Q: What surface does this minibinder cover on its target, a stress responsive protein from Alphaproteobacteria?

The target sequence is: MIRHIVLIKFKSDTSEQTIQTLFDRLAALGEQLPGMRDFDASPSLSPEGLEQGFKHGICIDFVDEAARDTYLELPAHKALGGELVGLADGGINGLVVVDLKLG

The 84-residue starting binder is: NEVLTEEEAEELYRRLRRLFEEGGLSRFEKVRIIVAVLRRYGLQALRFLRRNHPDDPFVQDFVTRAREIAEATGLFEEEELAEQ

Structure prediction before any mutation:
């Protein structure tokens, strides 16, 4: 199983409603994909002071790398990814992306 | 899409409101419920909610999210909506 993690530093003028809407749209793309197991996203709740401005996170579980690749290659995902980058402070520098192998 | 009577639509409203208010649903679970409502009833469910419960914060949120999700999934294209 692959756990896809995205940490985001949004521009300071980005409303929480805009962020939550974007997260819903990203989750909705996965609803029709048999290989997506779960999708969650929220503001960071970490109390440790180590977020470095990355105040939001997305966590997606895929059955395998092929399912992860299929989701990332969807034209609709590329469009929403572009919107995400446009809302990020510093563009792609406002994103940290890590994929973990589970199990 | 199934046709909703006023009574069925009101029952749908009460079930959705209870389900979303009780908590415990992940984002993915909420999105799947919204998609299921849209696939089964189409946009008539949203029209009923806006018309009959416009001041309920649950309805305001549900309708907003449903429109964004419908757009993202291609369930209803602008041209098809205009033909309704």
């Amino acid at each position: 199983m692959i756990r896809h993690i995205v940490l985001i530093k949004f521009k300071s003028d980005t409303s929480e409603q805009t962020i939550q809407t974007l997260f819903d749209r990203l989750a909705a793309l996965g609803e029709q994909l048999p290989g997506m197991r779960d999708f969650d996203a929220s503001p960071s709740l970490s109390p440790e002071g180590l977020e470095q401005g990355f105040k939001h996170g997305i966590c997606i579980d895929f059955v395998d790398e092929a399912a992860r690749d299929t989701y990332l290659e969807l034209p609709a995902h590329k469009a929403l990814g572009g919107e995400l980058v446009g809302l990020a402070d510093g563009g792609i520098n406002g994103l940290v992306v890590v994929d973990l192998k589970l199990g | 899409n199934e046709v909703l009577t006023e009574e069925e639509a009101e029952e749908l409203y009460r079930r959705l409101r209870r389900l979303f208010e009780e908590g415990g649903l992940s984002r993915f679970e909420k999105v799947r419920i919204i998609v299921a409502v849209l696939r089964r009833y189409g946009l008539q469910a949203l029209r009923f909610l806006r018309r009959n419960h416009p001041d309920d914060p649950f309805v305001q949120d549900f309708v907003t999210r449903a429109r964004e999700i419908a757009e993202a999934t291609g369930l209803f294209e602008e041209e098809e909506l205009a033909e309704q």

A: It covers one face of a target helix, where A27 and A28 lie among the charged D24, R25 and E31, and the neighbouring strand from R37 to A41. Binder helix 2 meets both, while helix 4 lies along the target helix. Every structure and binding effect here is computed, not measured.

Q: What does V35A do in binder helix 2?

A: It is predicted to bind worse, so the start remains the current lead. Valine rests against target E31, and with alanine the binder has no reliable placement. A methyl group may be too short to reach.

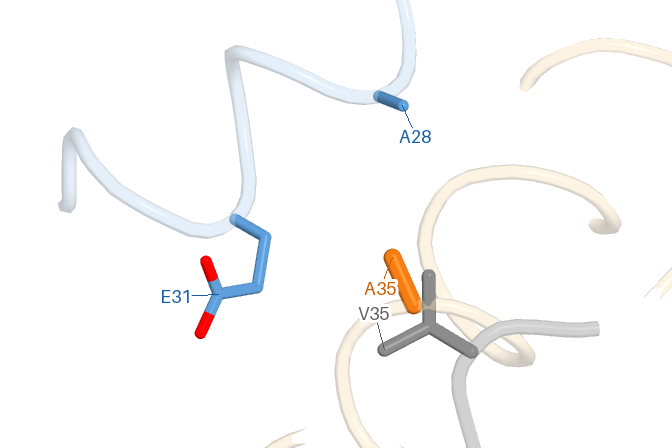
V35A beside target A28 and E31, with the old side chain gray, the new one orange and target residues blue. The close-ups each come from a single predicted structure, whose polar contacts are dashed; the text counts only contacts that most of the models share.

Q: What about R27Q with T73N?

A: Predicted binding is far worse. In helix 2, R27 forms a salt bridge with target D24, hydrogen bonds to Q20, D40 and A41, and touches F23, A27 and F39. In helix 4, T73 meets target A28. The variant's pose is uncertain, and neither mutation can be blamed alone.

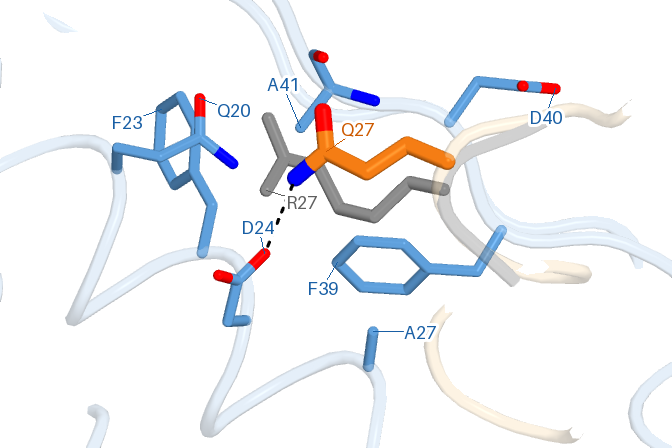
R27Q among target Q20, F23, D24, A27 and F39 to A41.

Q: And V35R?

A: It is predicted to bind about as well, and is not kept. Arginine reaches target A28 and Q32 and pairs with the charge of E31, but binder R27 and F28 lose backbone hydrogen bonds to the target strand. These effects may cancel.

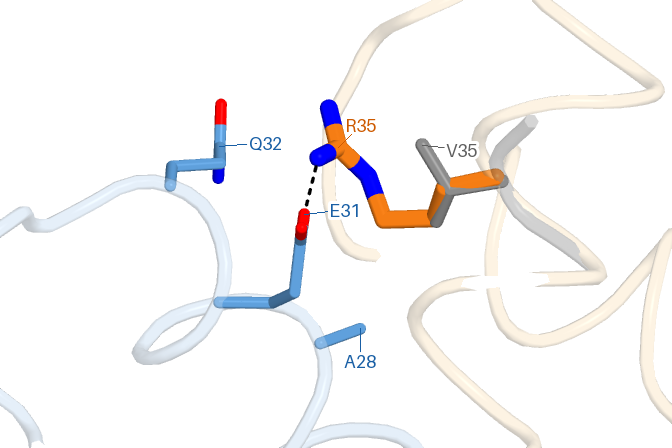
V35R with target A28, E31 and Q32.

Q: How does R65N fare in helix 4?

A: This variant is predicted to bind worse. R65 makes a salt bridge with target D24, which the short, neutral asparagine cannot reproduce. That may be the cause, though the new contacts are unresolved.

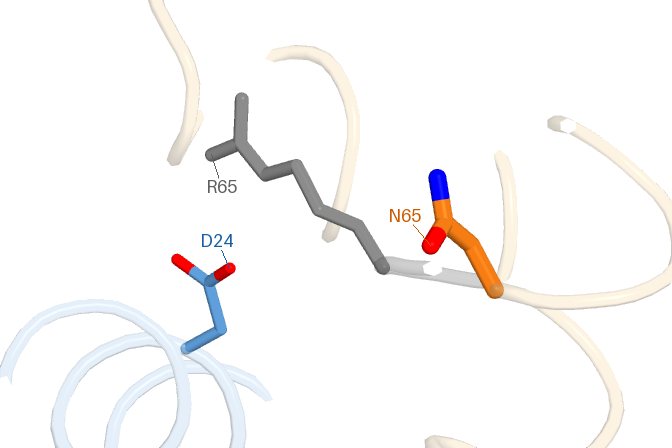
R65N beside target D24.

Q: What follows from E68K and I69W together?

A: The pair is predicted to bind worse. Binder E68 touches target T21 and forms a salt bridge with R25, while binder I69 sits on target A28. No dependable pose emerges, so charge repulsion from lysine and crowding by tryptophan are only possibilities.

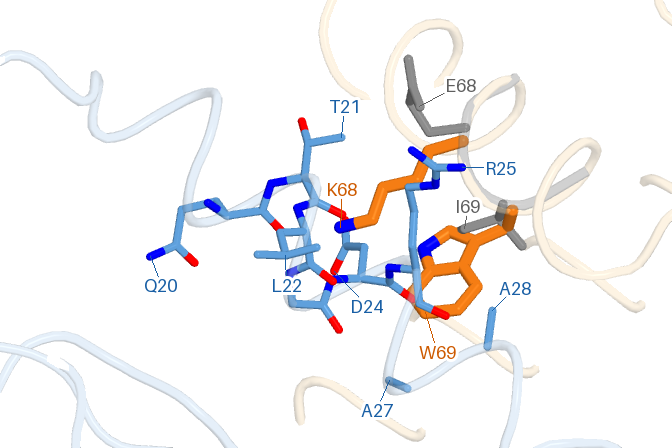
E68K and I69W laid onto the earlier pose, near target residues including T21, D24, R25 and A28.

Q: What about R27T with A72V?

A: This step is predicted to bind better and becomes the current lead. Threonine gives up arginine's contacts with the target helix, but stays on target F39 and adds a hydrogen bond to D40 alongside the backbone one. Binder V72 keeps target R25 and reaches L29. Elsewhere, binder R65 gains target Q20, while binder V35 and R39 leave target E31. Either mutation could supply the benefit.

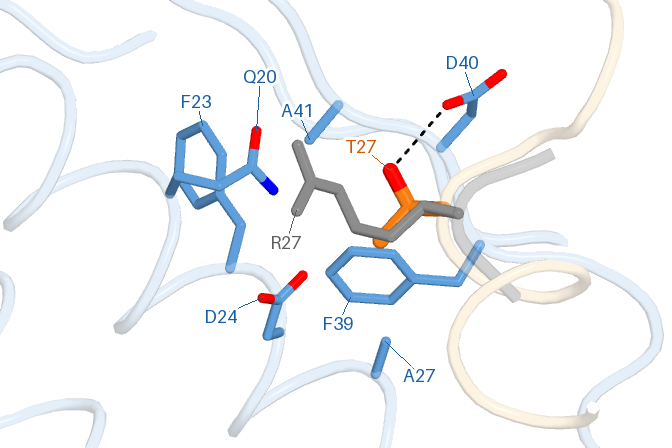
R27T among target Q20, F23, D24, A27 and F39 to A41.

Q: On that background, what do V31M and I69L do?

A: They are predicted to make it bind far worse. Binder V31 lies against target A27 and A28, and binder I69 against target D24 and A28. The variant cannot be placed with confidence. Both replacements remain hydrophobic, which suggests that shape matters at one position or both.

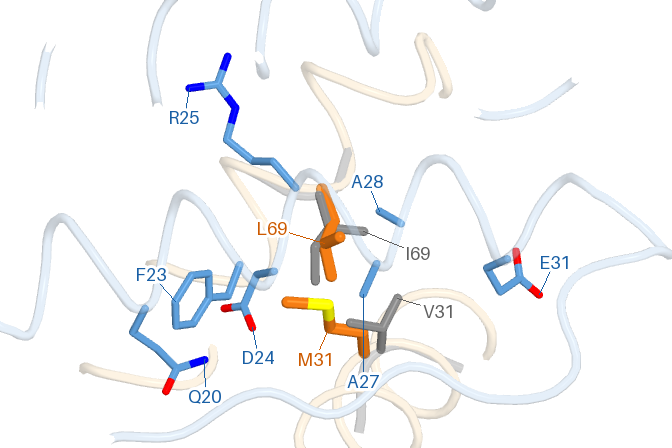
V31M and I69L laid onto the earlier pose, near target residues including D24, A27 and A28.

Q: And E68A?

A: It is predicted to bind far better and takes over as the current lead. Alanine loses the salt bridge to target R25 yet still touches T21 and R25, and binder T64 now meets target Q17. A compact nonpolar side chain may let the helices settle together without the cost of stripping water from a charge.

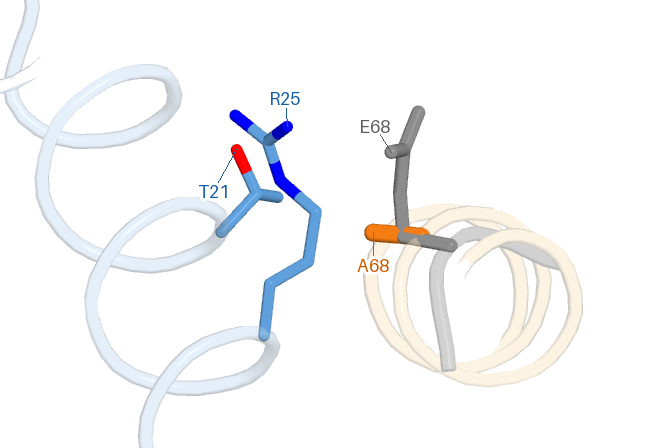
E68A with target T21 and R25.

Q: What happens with Y13R and D61N?

A: The design is predicted to bind better, and both are carried forward. Neither position, in helices 1 and 4 respectively, has a lasting target contact before or after. Binder V35 and R39 regain target E31 as binder R32 loses its hold there. Any effect seems indirect, and the contacts do not show its source.

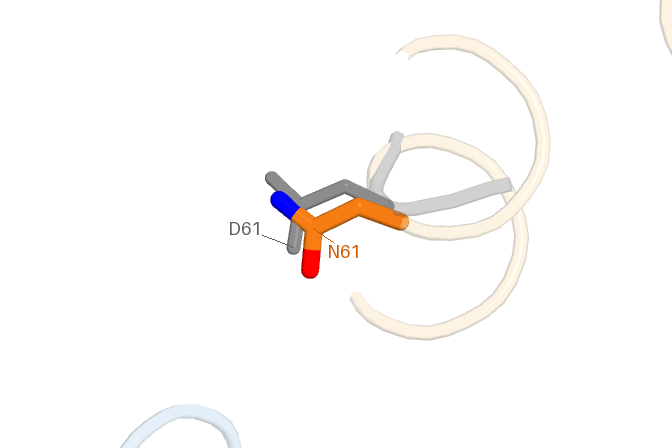
D61N, with no target residue close enough to be drawn.

Q: How about I69Y?

A: Predicted binding is far worse. Isoleucine fits against target D24 and A28, whereas tyrosine leaves the binder's position in doubt. Its ring may be too large for the space between the helices.

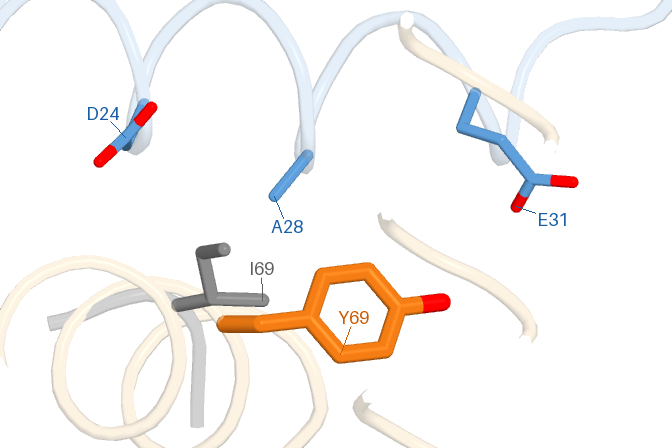
I69Y near target D24, A28 and E31.

Q: What do V31H and V72D give?

A: A variant predicted to bind far worse, with no trustworthy pose. Binder V31 covers target D24, A27 and A28, and binder V72 covers target R25 and L29. Polar groups probably suit these close contacts poorly, even with positive R25 near the aspartate, but the two effects are not separated.

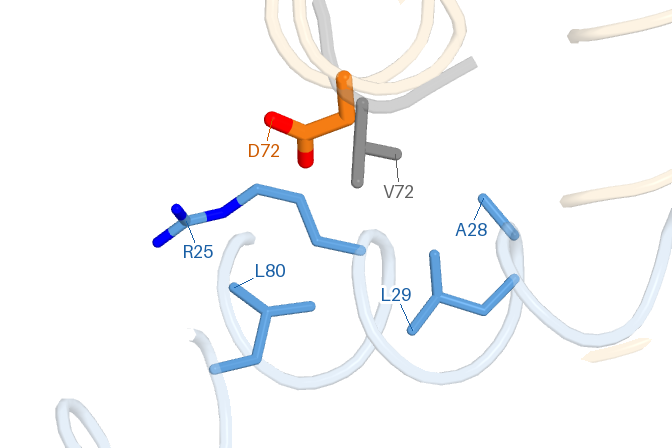
V72D laid onto the earlier pose, with target R25, A28, L29 and L80.

Q: And F28L with R65Q?

A: Together they are predicted to bind far worse. Binder F28 spreads across target G30 and M36 through F39. Leucine keeps the backbone hydrogen bond to F39 but loses G30 and R37. Glutamine at binder position 65 trades the salt bridge with target D24 for a hydrogen bond to T21. The smaller footprint, the lost charge or both could be responsible.

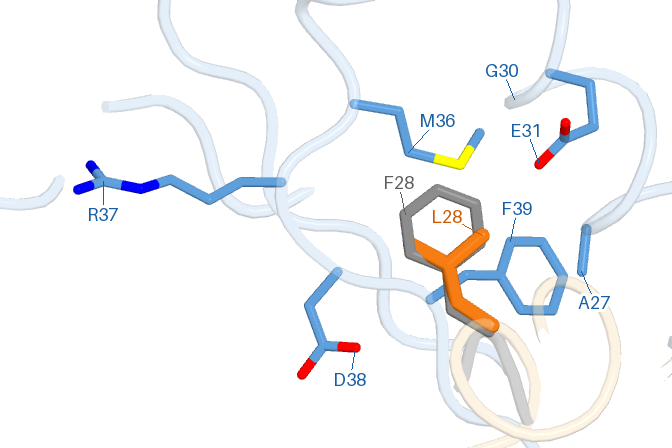
F28L with target A27, G30, E31 and M36 to F39.

Q: What about T27N with T64R?

A: This step is predicted to bind far worse. Binder T27 touches target F39 and hydrogen bonds to D40 and the A41 backbone, while asparagine only grazes A41. Binder S26 also loses target D38 and D40, and binder F28 loses target R37. R64 meets target Q17 as threonine does, and binder E71 gains a salt bridge to target R25. The loosened strand contacts are a plausible cause, though T27N is not tested alone.

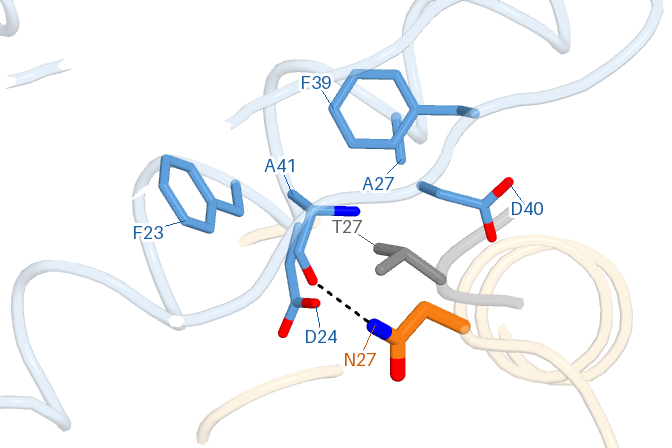
T27N with target F23, D24, A27 and F39 to A41.

Q: How do R32Q and R65Y fare?

A: The combination is predicted to bind far worse. Binder R32 only brushes target E31 and M36, and glutamine makes no consistent contact. Y65 hydrogen bonds to target D24 but lacks arginine's salt bridge and its contact with Q20. Binder T27 picks up target Q20 and D24, while it and S26 lose bonds to the strand. Again, a lost charge pair may contribute.

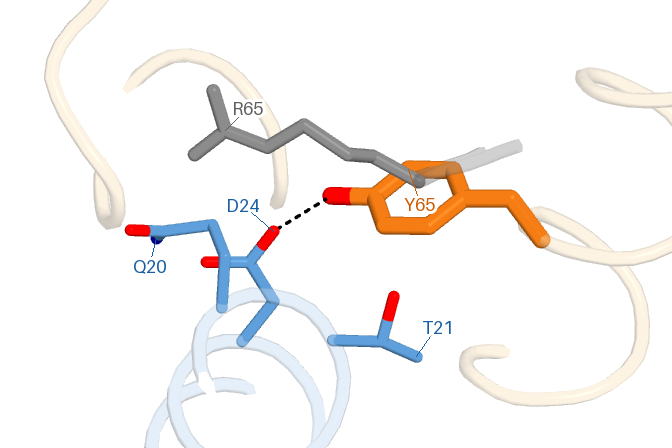
R65Y near target Q20, T21 and D24.

Q: What does T73L do?

A: It is predicted to bind better and becomes the current lead. Threonine scarcely reaches target A28, while leucine sits against it. The longer nonpolar side chain probably covers that alanine more fully, enough to outweigh the lost salt bridge between binder R39 and target E31.

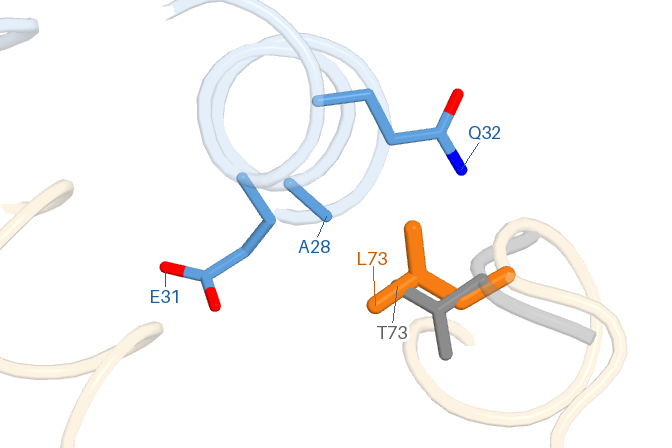
T73L with target A28, E31 and Q32.

Q: And R65W?

A: The prediction is far worse binding, without a well-defined pose. Arginine lies along target Q20 and D24 and pairs with the D24 carboxylate. Asparagine, glutamine, tyrosine and tryptophan all appear here in poorer variants, suggesting that the site favors a long, positive side chain.

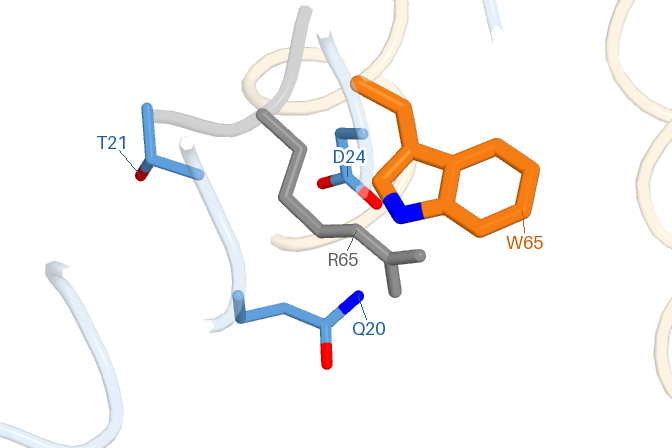
R65W near target Q20, T21 and D24.

Q: What about T64I?

A: Predicted binding is essentially unchanged, so threonine stays. Both residues touch target Q17, and an added contact between binder L73 and target E31 brings no clear benefit.

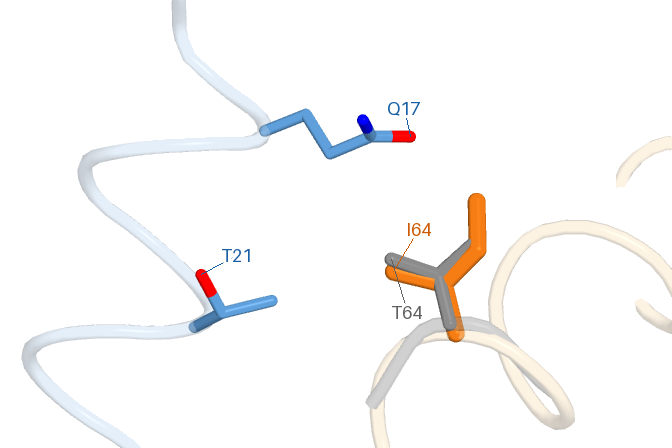
T64I with target Q17 and T21.

Q: How does A68V compare?

A: It is predicted to bind about the same, and alanine is retained. Both meet target T21 and R25. Binder V72 gains target L29 and binder L73 gains target E31 and Q32, while binder V31 loses target D24. Either small nonpolar residue seems to fit.

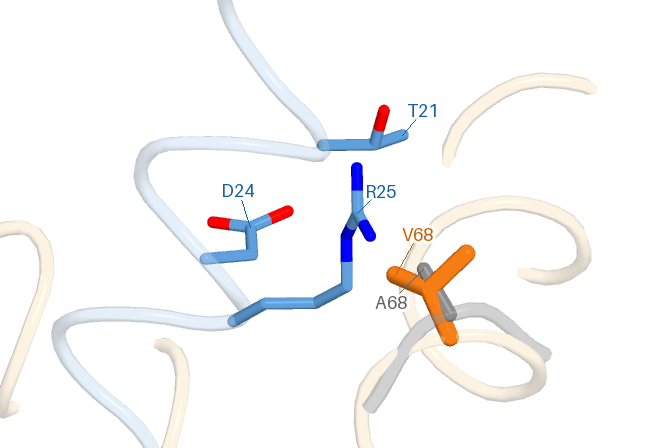
A68V with target T21, D24 and R25.

Q: What happens when V35R and I69Y are combined?

A: The variant is predicted to bind far worse. R35 replaces valine's packing against target E31 with a salt bridge. Y69 leaves isoleucine's contact with target D24 for A28 and a hydrogen bond to E31, and binder F28 and V72 gain target E31 and L29, respectively. In earlier designs V35R alone is neutral and I69Y alone very damaging, so tyrosine is the likelier cause.

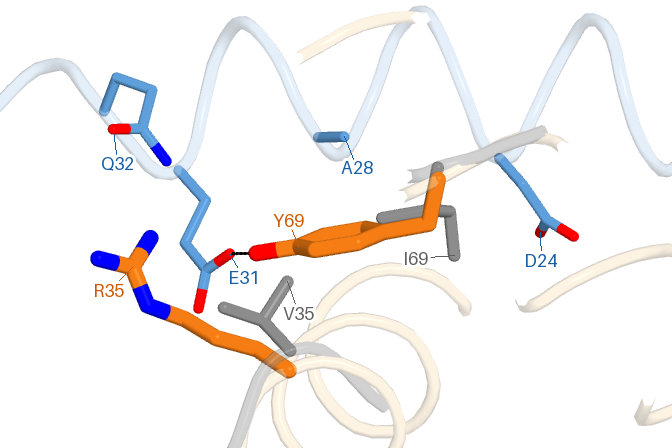
I69Y and V35R with target D24, A28, E31 and Q32.

Q: Which design comes out best overall?

A: The one carrying Y13R, R27T, D61N, E68A, A72V and T73L. It is predicted to bind far better than the start, with a confidently modelled interface.

Its sequence is: NEVLTEEEAEELRRRLRRLFEEGGLSTFEKVRIIVAVLRRYGLQALRFLRRNHPDDPFVQNFVTRARAIAEVLGLFEEEELAEQ

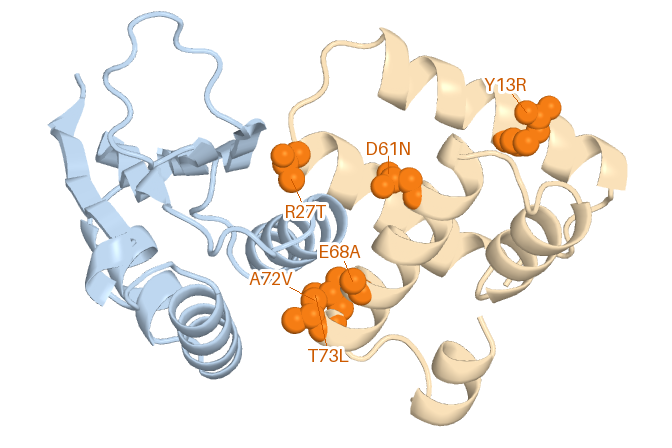
The final complex, target pale blue and binder pale orange, with side chains that differ from the start as orange spheres.

Q: So what does this target want from a binder?

A: At the target strand, the predictions favor small hydroxyl-bearing residues beside an aromatic one. Binder S26 and T27 hydrogen bond to target D38, D40 and A41, while binder F28 spans helix and strand and pairs its backbone with target F39.

Along the target helix, they favor aliphatic side chains: binder V31, I69 and L73 over target D24 and A28, binder V72 on target R25, and alanine or valine at binder position 68 against target T21 and R25. The charge pair worth keeping is binder R65 with target D24. Binder position 35 accepts valine or arginine, and 64 threonine or isoleucine.

The predictions disfavor replacing R65, putting a large ring at 69 or shrinking 35 to alanine. Evidence from paired mutations also cautions against changing F28 or V31, amide side chains at 27 and aspartate at 72. Although the target helix is rich in charges, a close fit appears to count for more than pairing every one of them.